Designing a minibinder against a Eurotiales thioesterase superfamily protein

The target was a thioesterase superfamily protein from Eurotiales, possibly a single domain of it.

Target sequence: MASVLTHVQNVWQAQRADSPIYALLLANVTIDDASMGAIRASLQLDKNHTNSKGSLHGTMTACIIDWIAGMVIASYGLTGTGVSTDIHISYLAGAKEGEVLEISGRSMKMGGTLAFVSADITKIKDGESVVVATGLHTKYVRQKCA

Starting binder sequence: GPEDVDLWELLNIISAHMEELGFSEFEDGIRMKIGLGDDLTEEEAAVLRRVLAAMDPEKDREHRARLQQILDEYDRRQ

Predicted complex (target, then binder):
């Protein structure tokens, strides 16, 4: 049996192959750890992620939060990543080209066909963890019918 | 004991049995609900009882016990 991490990496590779937006923006993302309901990843910022002043685009922050929730869904052994119904993002600090973002996603217990994923994006500045953004992502996980 | 069972491994065993028994359409929902500790539907509980009956009583003893606990919790909630 494949580990949780291996399964999630396989889902990511398949998703990246089918998504030009993710292929461009997340080409250098690494999934560092995975267990059921919890994903840690990292991304070094480059020119694809920043404006002309080298500052992280808010759109890139949203891309990361959109992406990590799918990986959290995949961590349960699914190959589909659900359909987003809501993404709420708090933009709390900036980041610059060359900085490494630490990305964490965790599922929360909920009933029905909805899954809720919390996400945090952090960086290290002067030895301290700084929260760059937080997200709440609601996904519909469709049950198949015969 | 059943509390020490790796849930990922249990879900993989359950999935394999569902595929063999013709219940593949229930895999995603069952995996999410067991993984999150969410409520099963009556149909999902019925599928899991079929899986429990198909699991090897000796080789999968601890995994079967864990699945039985999940079904007992469903029954108590009714």
């Amino acid at each position: 049996m494949a580990s949780v991490l291996t399964h999630v990496q396989n889902v990511w590779q398949a998703q990246r192959a089918d998504s030009p937006i993710y292929a461009l923006l997340l080409a250098n993302v690494t999934i560092d750890d995975a267990s059921m309901g919890a994903i840690r990843a990292s991304l070094q910022l480059d020119k694809n992620h920043t404006n002309s002043k080298g500052s992280l685009h808010g759109t890139m922050t949203a891309c990361i939060i959109d992406w990590i929730a799918g990986m959290v869904i995949a961590s349960y052994g699914l190959t589909g990543t659900g359909v987003s119904t809501d993404i709420h993002i708090s933009y709390l600090a900036g980041a610059k080209e060359g900085e490494v973002l630490e990305i964490s996603g965790r599922s929360m217990k909920m009933g029905g066909t909805l899954a809720f994923v919390s996400a945090d994006i952090t960086k290290i500045k002067d030895g301290e963890s700084v929260v760059v953004a937080t997200g709440l992502h609601t996904k519909y996980v469709r049950q198949k019918c015969a | 004991g059943p509390e020490d069972v790796d849930l990922w491994e249990l879900l993989n065993i359950i999935s394999a049995h569902m595929e063999e028994l013709g219940f593949s359409e229930f895999e995603d929902g069952i995996r999410m609900k067991i993984g999150l500790g969410d409520d099963l539907t009556e149909e999902e509980a019925a599928v899991l009882r079929r899986v429990l009956a198909a699991m090897d009583p000796e080789k999968d003893r601890e995994h079967r016990a864990r699945l039985q606990q999940i079904l007992d919790e469903y029954d108590r909630r009714q």

All structures and binding effects here were predicted rather than measured, so experiments might disagree.

1. N12Y/D38L had a strongly negative predicted effect. In the binder, Asn12 on helix 1 had rested against target Met1, while the loop residue Asp38 grazed target Met110, Gly111 and Gly112. The variant could not be placed reliably on the target. Either the bulky ring or the loss of a charged loop residue may have been responsible.

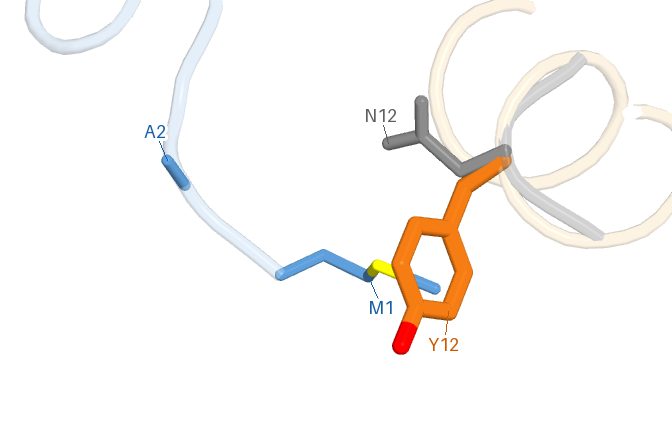
N12Y overlaid on the parent's pose near target Met1 and Ala2, with the old side chain gray, the new one orange and target residues blue. Throughout, dashed lines are the polar contacts of just the one model drawn; some don't hold up in repeat predictions, and the text doesn't count them.

2. W8F/M32S was computed to be highly unfavorable. Binder Trp8 had nestled among target Ser3, Val4, His7, Met36, Tyr76 and Gly77 and hydrogen-bonded to the Ala2 backbone, while Met32 on binder helix 2 covered target Tyr76 and Leu78. No dependable complex emerged. Phenylalanine lacks the indole NH and serine offers little nonpolar surface, so both changes plausibly contributed.

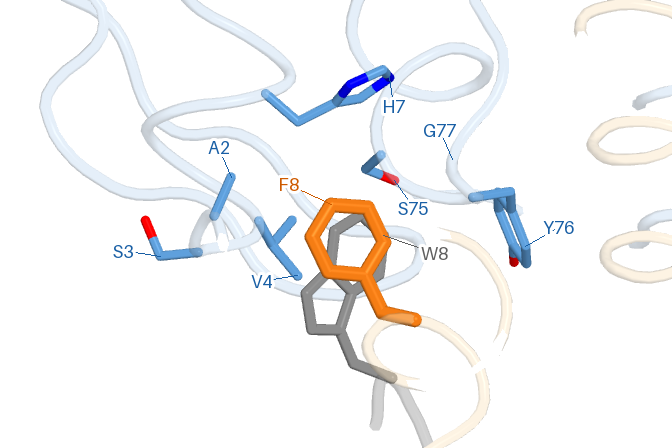
W8F with target Ala2, Ser3, Val4, His7 and Tyr76.

3. With R31Y/D38S, predicted binding was greatly reduced. Arg31 on binder helix 2 had donated a hydrogen bond to the backbone of target Tyr76 and lain against Gly77. The variant's position was uncertain. A rigid tyrosine probably could not copy arginine's reach, although replacing binder Asp38 may also have mattered.

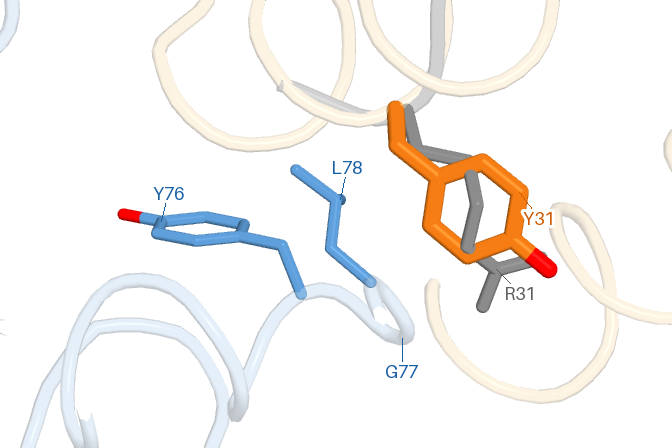
R31Y overlaid on the parent's pose beside target Tyr76, Gly77 and Leu78.

4. W8V/L36N was predicted to be very harmful. Valine removed the large ring of binder Trp8, and asparagine put a polar amide where Leu36 on binder helix 2 had met target Tyr76. No convincing binding mode remained, perhaps because both helices gave up nonpolar surface around that tyrosine.

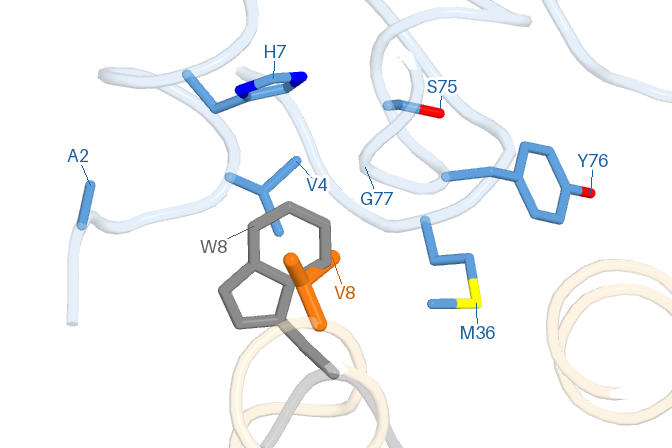
W8V with target Val4, His7, Met36 and Tyr76.

5. M18L/K33H had a positive predicted effect and became the parent sequence. Position 18 on binder helix 1 made no lasting target contact with either side chain. On helix 2, Lys33 had only brushed target Gln143, whereas His33 lay against target Met110 and hydrogen-bonded to the Gly112 backbone. Binder Arg31 also gained contact with target Leu78, binder Leu36 reached target Lys109, and binder Asp38 bonded to the target's Met110 backbone. The compact histidine seemed to suit this strand end and loop, though an indirect benefit from Leu18 remained possible.

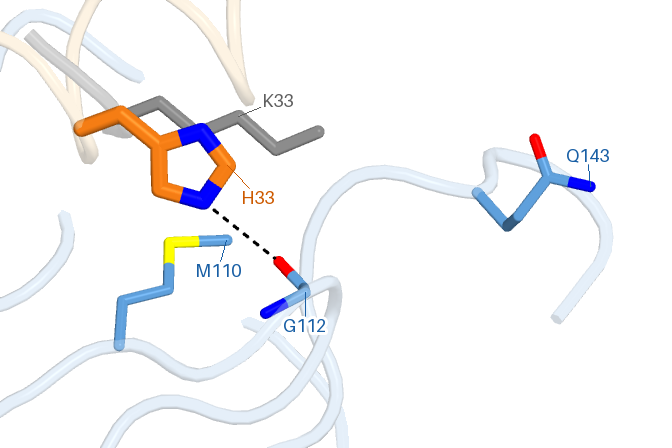
K33H with target Met110, Gly112 and Gln143.

6. E25K/M32I/L36Y improved predicted binding, and all three helix 2 changes were carried forward. Like the leucine before it, binder Tyr36 touched target Tyr76, Lys109 and Met110, but it exchanged Ser107 for Met108 and hydrogen-bonded to that residue's backbone. Tyrosine can offer a strand both a flat surface and a polar partner, which may explain the gain. Binder Ile32 kept target Leu78 and Met110, left Ile73 and Tyr76, and added Gly111, while position 25 stayed marginal near target Lys144. Binder His33 shifted from target Met110 to Gly111. The improvement came despite binder Leu7 losing target Met36 and binder Asp38 losing its hydrogen bond.

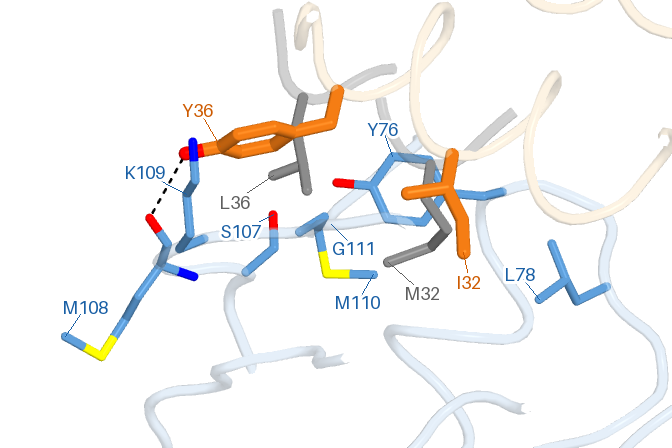
L36Y and M32I with target Tyr76, Leu78, Met108, Lys109 and Met110.

7. For H17N/E42P/D60Y, the predicted effect was strongly negative. Binder His17 (helix 1), Glu42 (helix 3) and Asp60 (a loop) had no persistent contact with the target, yet the variant could not be positioned with confidence. The contacts did not explain this.

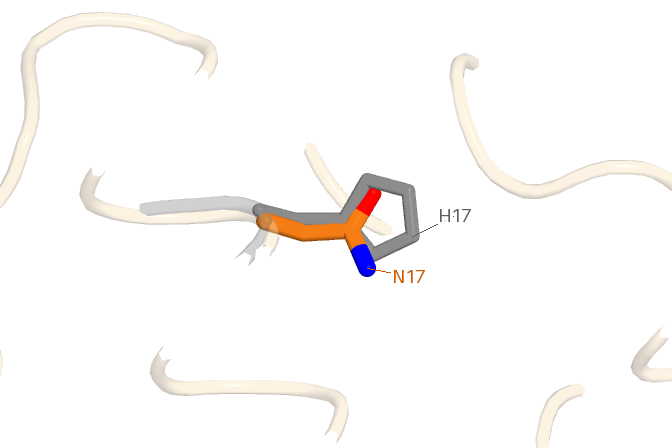
H17N overlaid on the parent's pose, with no target residue close enough to draw.

8. H17N/D60Y was also computed to be highly unfavorable, so the proline was not needed for a large loss. Both positions remained off the interface. Binder Tyr36 gained a hydrogen bond to the target's Lys109 backbone, but binder Arg31 and His33 lost their packing against target Tyr76 and Gly111, respectively. Asparagine is a poor helix former, so an indirect effect through helix 1 was plausible.

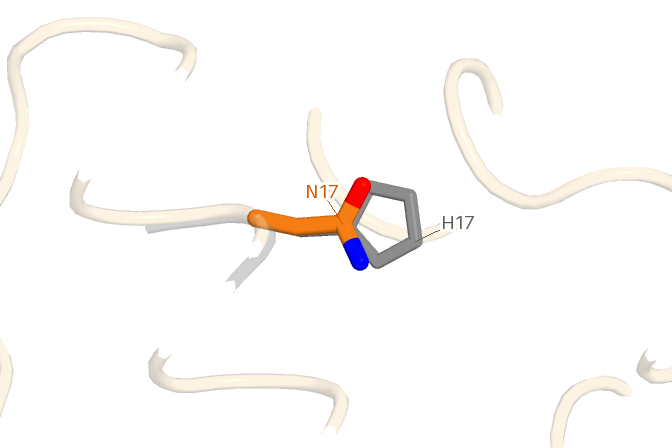
H17N, with no target residue within drawing range.

9. H17N/E42P/R77S sharply reduced predicted binding. None of these binder positions, including Arg77 on helix 4, had steadily touched the target, and the variant gave no trustworthy complex. H17N was common to this step and the previous two, making it the leading suspect, though it was never tested alone.

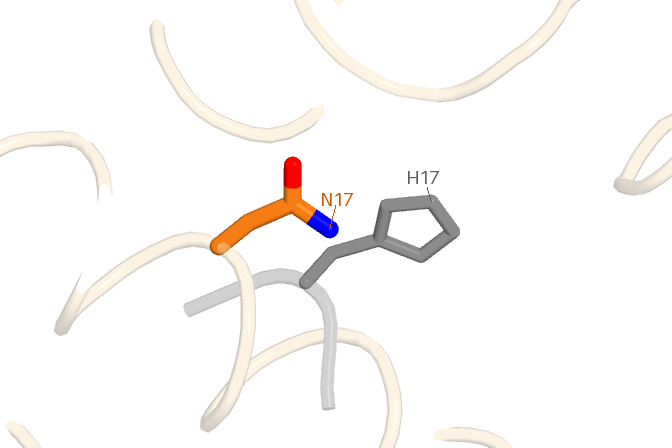
The binder's H17N site, with no target residue near enough to show.

10. R31P/I32M was predicted to be very harmful. Binder Arg31 had lain along target Tyr76, Gly77 and Leu78, and binder Ile32 against target Leu78, Met110 and Gly111. No reliable arrangement was found afterward. Methionine had been tolerated in earlier parents, so proline was the likelier cause: it cannot supply arginine's hydrogen bond and tends to break a helix.

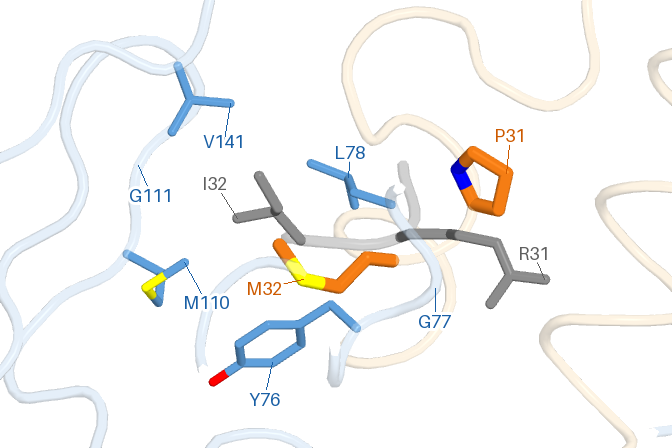
I32M and R31P overlaid on the parent's pose near target Tyr76, Gly77, Leu78 and Met110.

11. F23L/E42P/D60Y was computed to be favorable and became the parent sequence. Neither position 23 on binder helix 2 nor the other two sites held a steady target contact before or after, but binder Leu7 regained target Met36. A subtle repacking of the binder may have helped, though the contacts could not show which change mattered. The tolerance of Pro42 and Tyr60 here strengthened the suspicion of H17N.

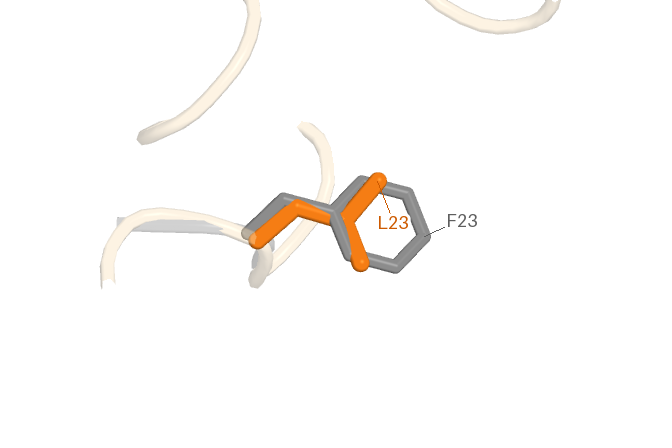
F23L, with no target residue close enough to draw.

12. E9S/L11K/D28E had a large negative predicted effect. Binder Glu9 had only skimmed target Met1, but binder Leu11 and Asp28 had leaned on target Met36 and Leu78, respectively. The variant had no well-defined placement. Putting a charged lysine against methionine seemed the most likely problem, although the longer glutamate might also have fitted poorly.

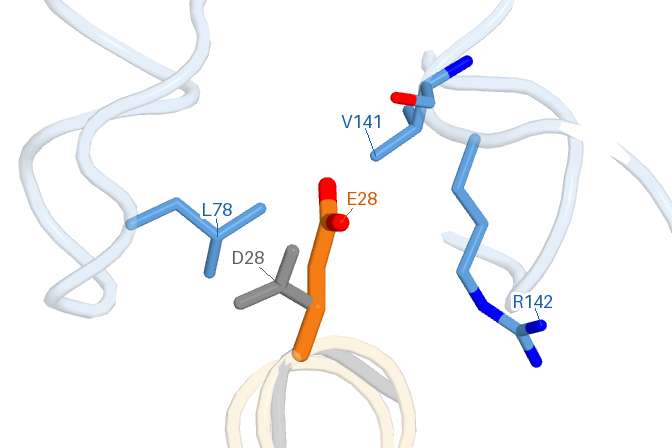
D28E overlaid on the parent's pose with target Leu78, Val141 and Arg142.

13. L7P/G29S/Y36A reduced predicted binding. Binder Pro7 still met target Met36, and position 29 merely traded a faint contact with target Arg142 for one with Cys145. Binder Ala36 retained target Tyr76 and Met110 but lost Met108, Lys109 and the backbone hydrogen bond. A methyl group was apparently too short to engage the strand fully.

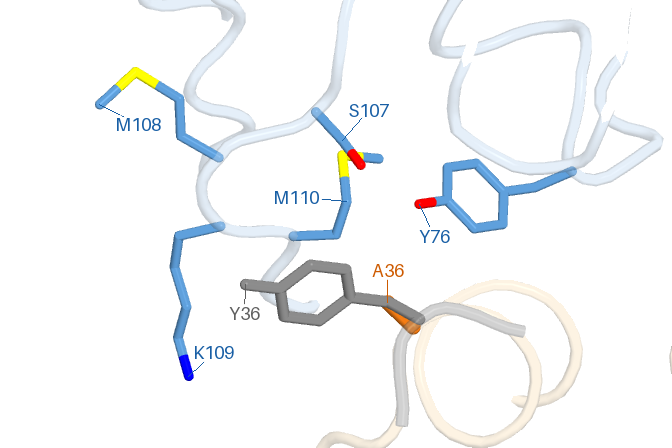
Y36A with target Tyr76 and Ser107 through Met110.

14. G35A/Y36L/E44H was computed to be strongly unfavorable. Binder Ala35 settled against target Tyr76, which glycine had hardly reached, while position 44 on helix 3 lost a glancing contact with target Arg142. Binder Leu36 kept only target Tyr76 and Met110, and the hydrogen bonds from binder positions 36 and 33 to target Met108 and Gly112 both disappeared. Those losses probably outweighed the added packing.

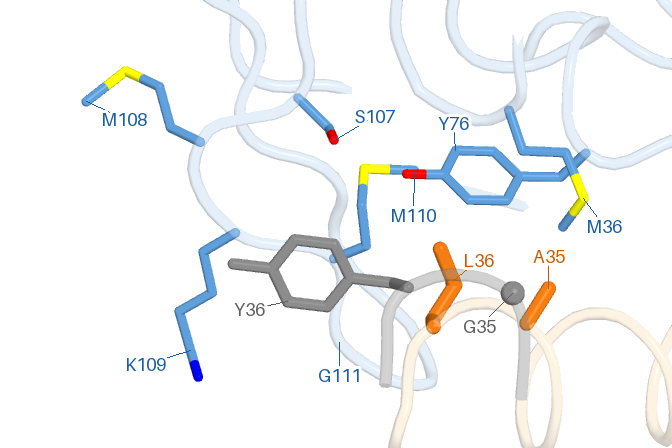
Y36L and G35A with target Met36, Tyr76, Met108, Lys109 and Met110.

15. With D28G/R31E/I32D, the predicted effect was severely negative. These residues on binder helix 2 had together covered target Tyr76, Gly77, Leu78 and Met110, and no credible complex survived their replacement. Each change had a possible cost: glycine loosens helices, glutamate cannot replace arginine as a hydrogen bond donor, and aspartate brings charge to a nonpolar patch.

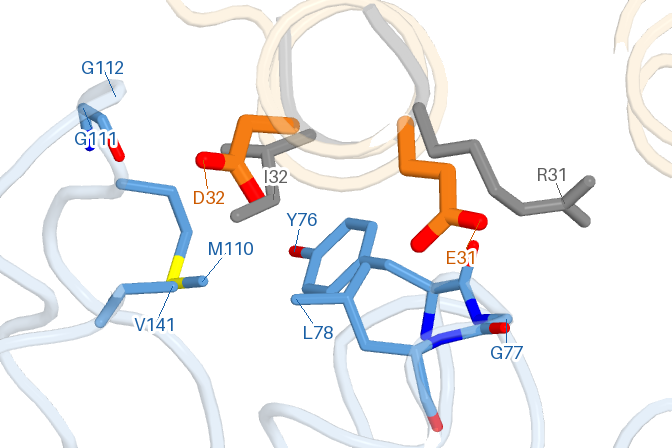
I32D and R31E overlaid on the parent's pose near target Tyr76, Gly77, Leu78 and Met110.

16. I32M/Y36L, which restored two starting residues, was predicted to be very harmful. Binder Met32 kept target Leu78 but exchanged Met110 for Tyr76 and Val141. Binder Leu36 held only target Tyr76, and binder His33 lost its packing against target Gly112. This suggested that Ile32 and Tyr36 as a pair held helix 2 against the target's strand, without separating their contributions.

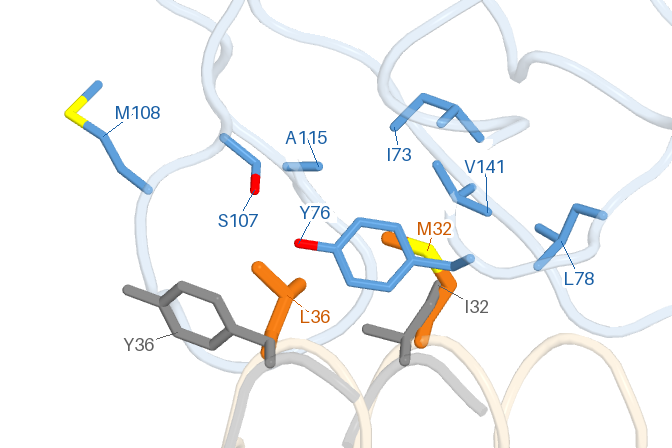
I32M and Y36L with target Tyr76, Leu78, Met108 and Val141.

The best design overall came from step 11. It carried M18L/F23L/E25K/M32I/K33H/L36Y/E42P/D60Y, its interface was modelled with confidence, and its predicted binding was greatly improved over the start.

Final binder sequence: GPEDVDLWELLNIISAHLEELGLSKFEDGIRIHIGYGDDLTPEEAAVLRRVLAAMDPEKYREHRARLQQILDEYDRRQ

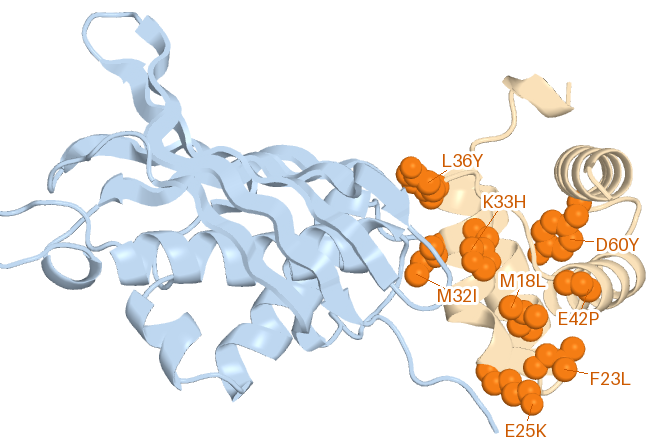
The final complex, with the target pale blue, the binder pale orange and side chains that differ from the start as orange spheres.

On binder helix 1, the predictions favored tryptophan at position 8, bonded to the target's Ala2 backbone and lying between its N-terminal segment, Met36 and Tyr76. Nonpolar binder residues Leu7 and Leu11 covered target Met36, and binder Asn12 met target Met1.

On helix 2, they favored a long hydrogen bond donor, Arg31, for the target's Tyr76 backbone, and a branched nonpolar Ile32 for target Leu78 and Met110, with binder Asp28 alongside. Binder His33 and Tyr36 supplied rings that both packed and hydrogen-bonded, reaching the backbones of target Gly112 and Met108, respectively. In the following loop, the acidic Asp38 formed a salt bridge with target Lys109 in the final model.

The predictions disfavored variants with smaller side chains at binder positions 8 or 36, charge at 11 or 32, a replacement for Arg31 or Asp38, or asparagine at the noncontacting position 17. Because every step combined changes, these single-position preferences remained inferences.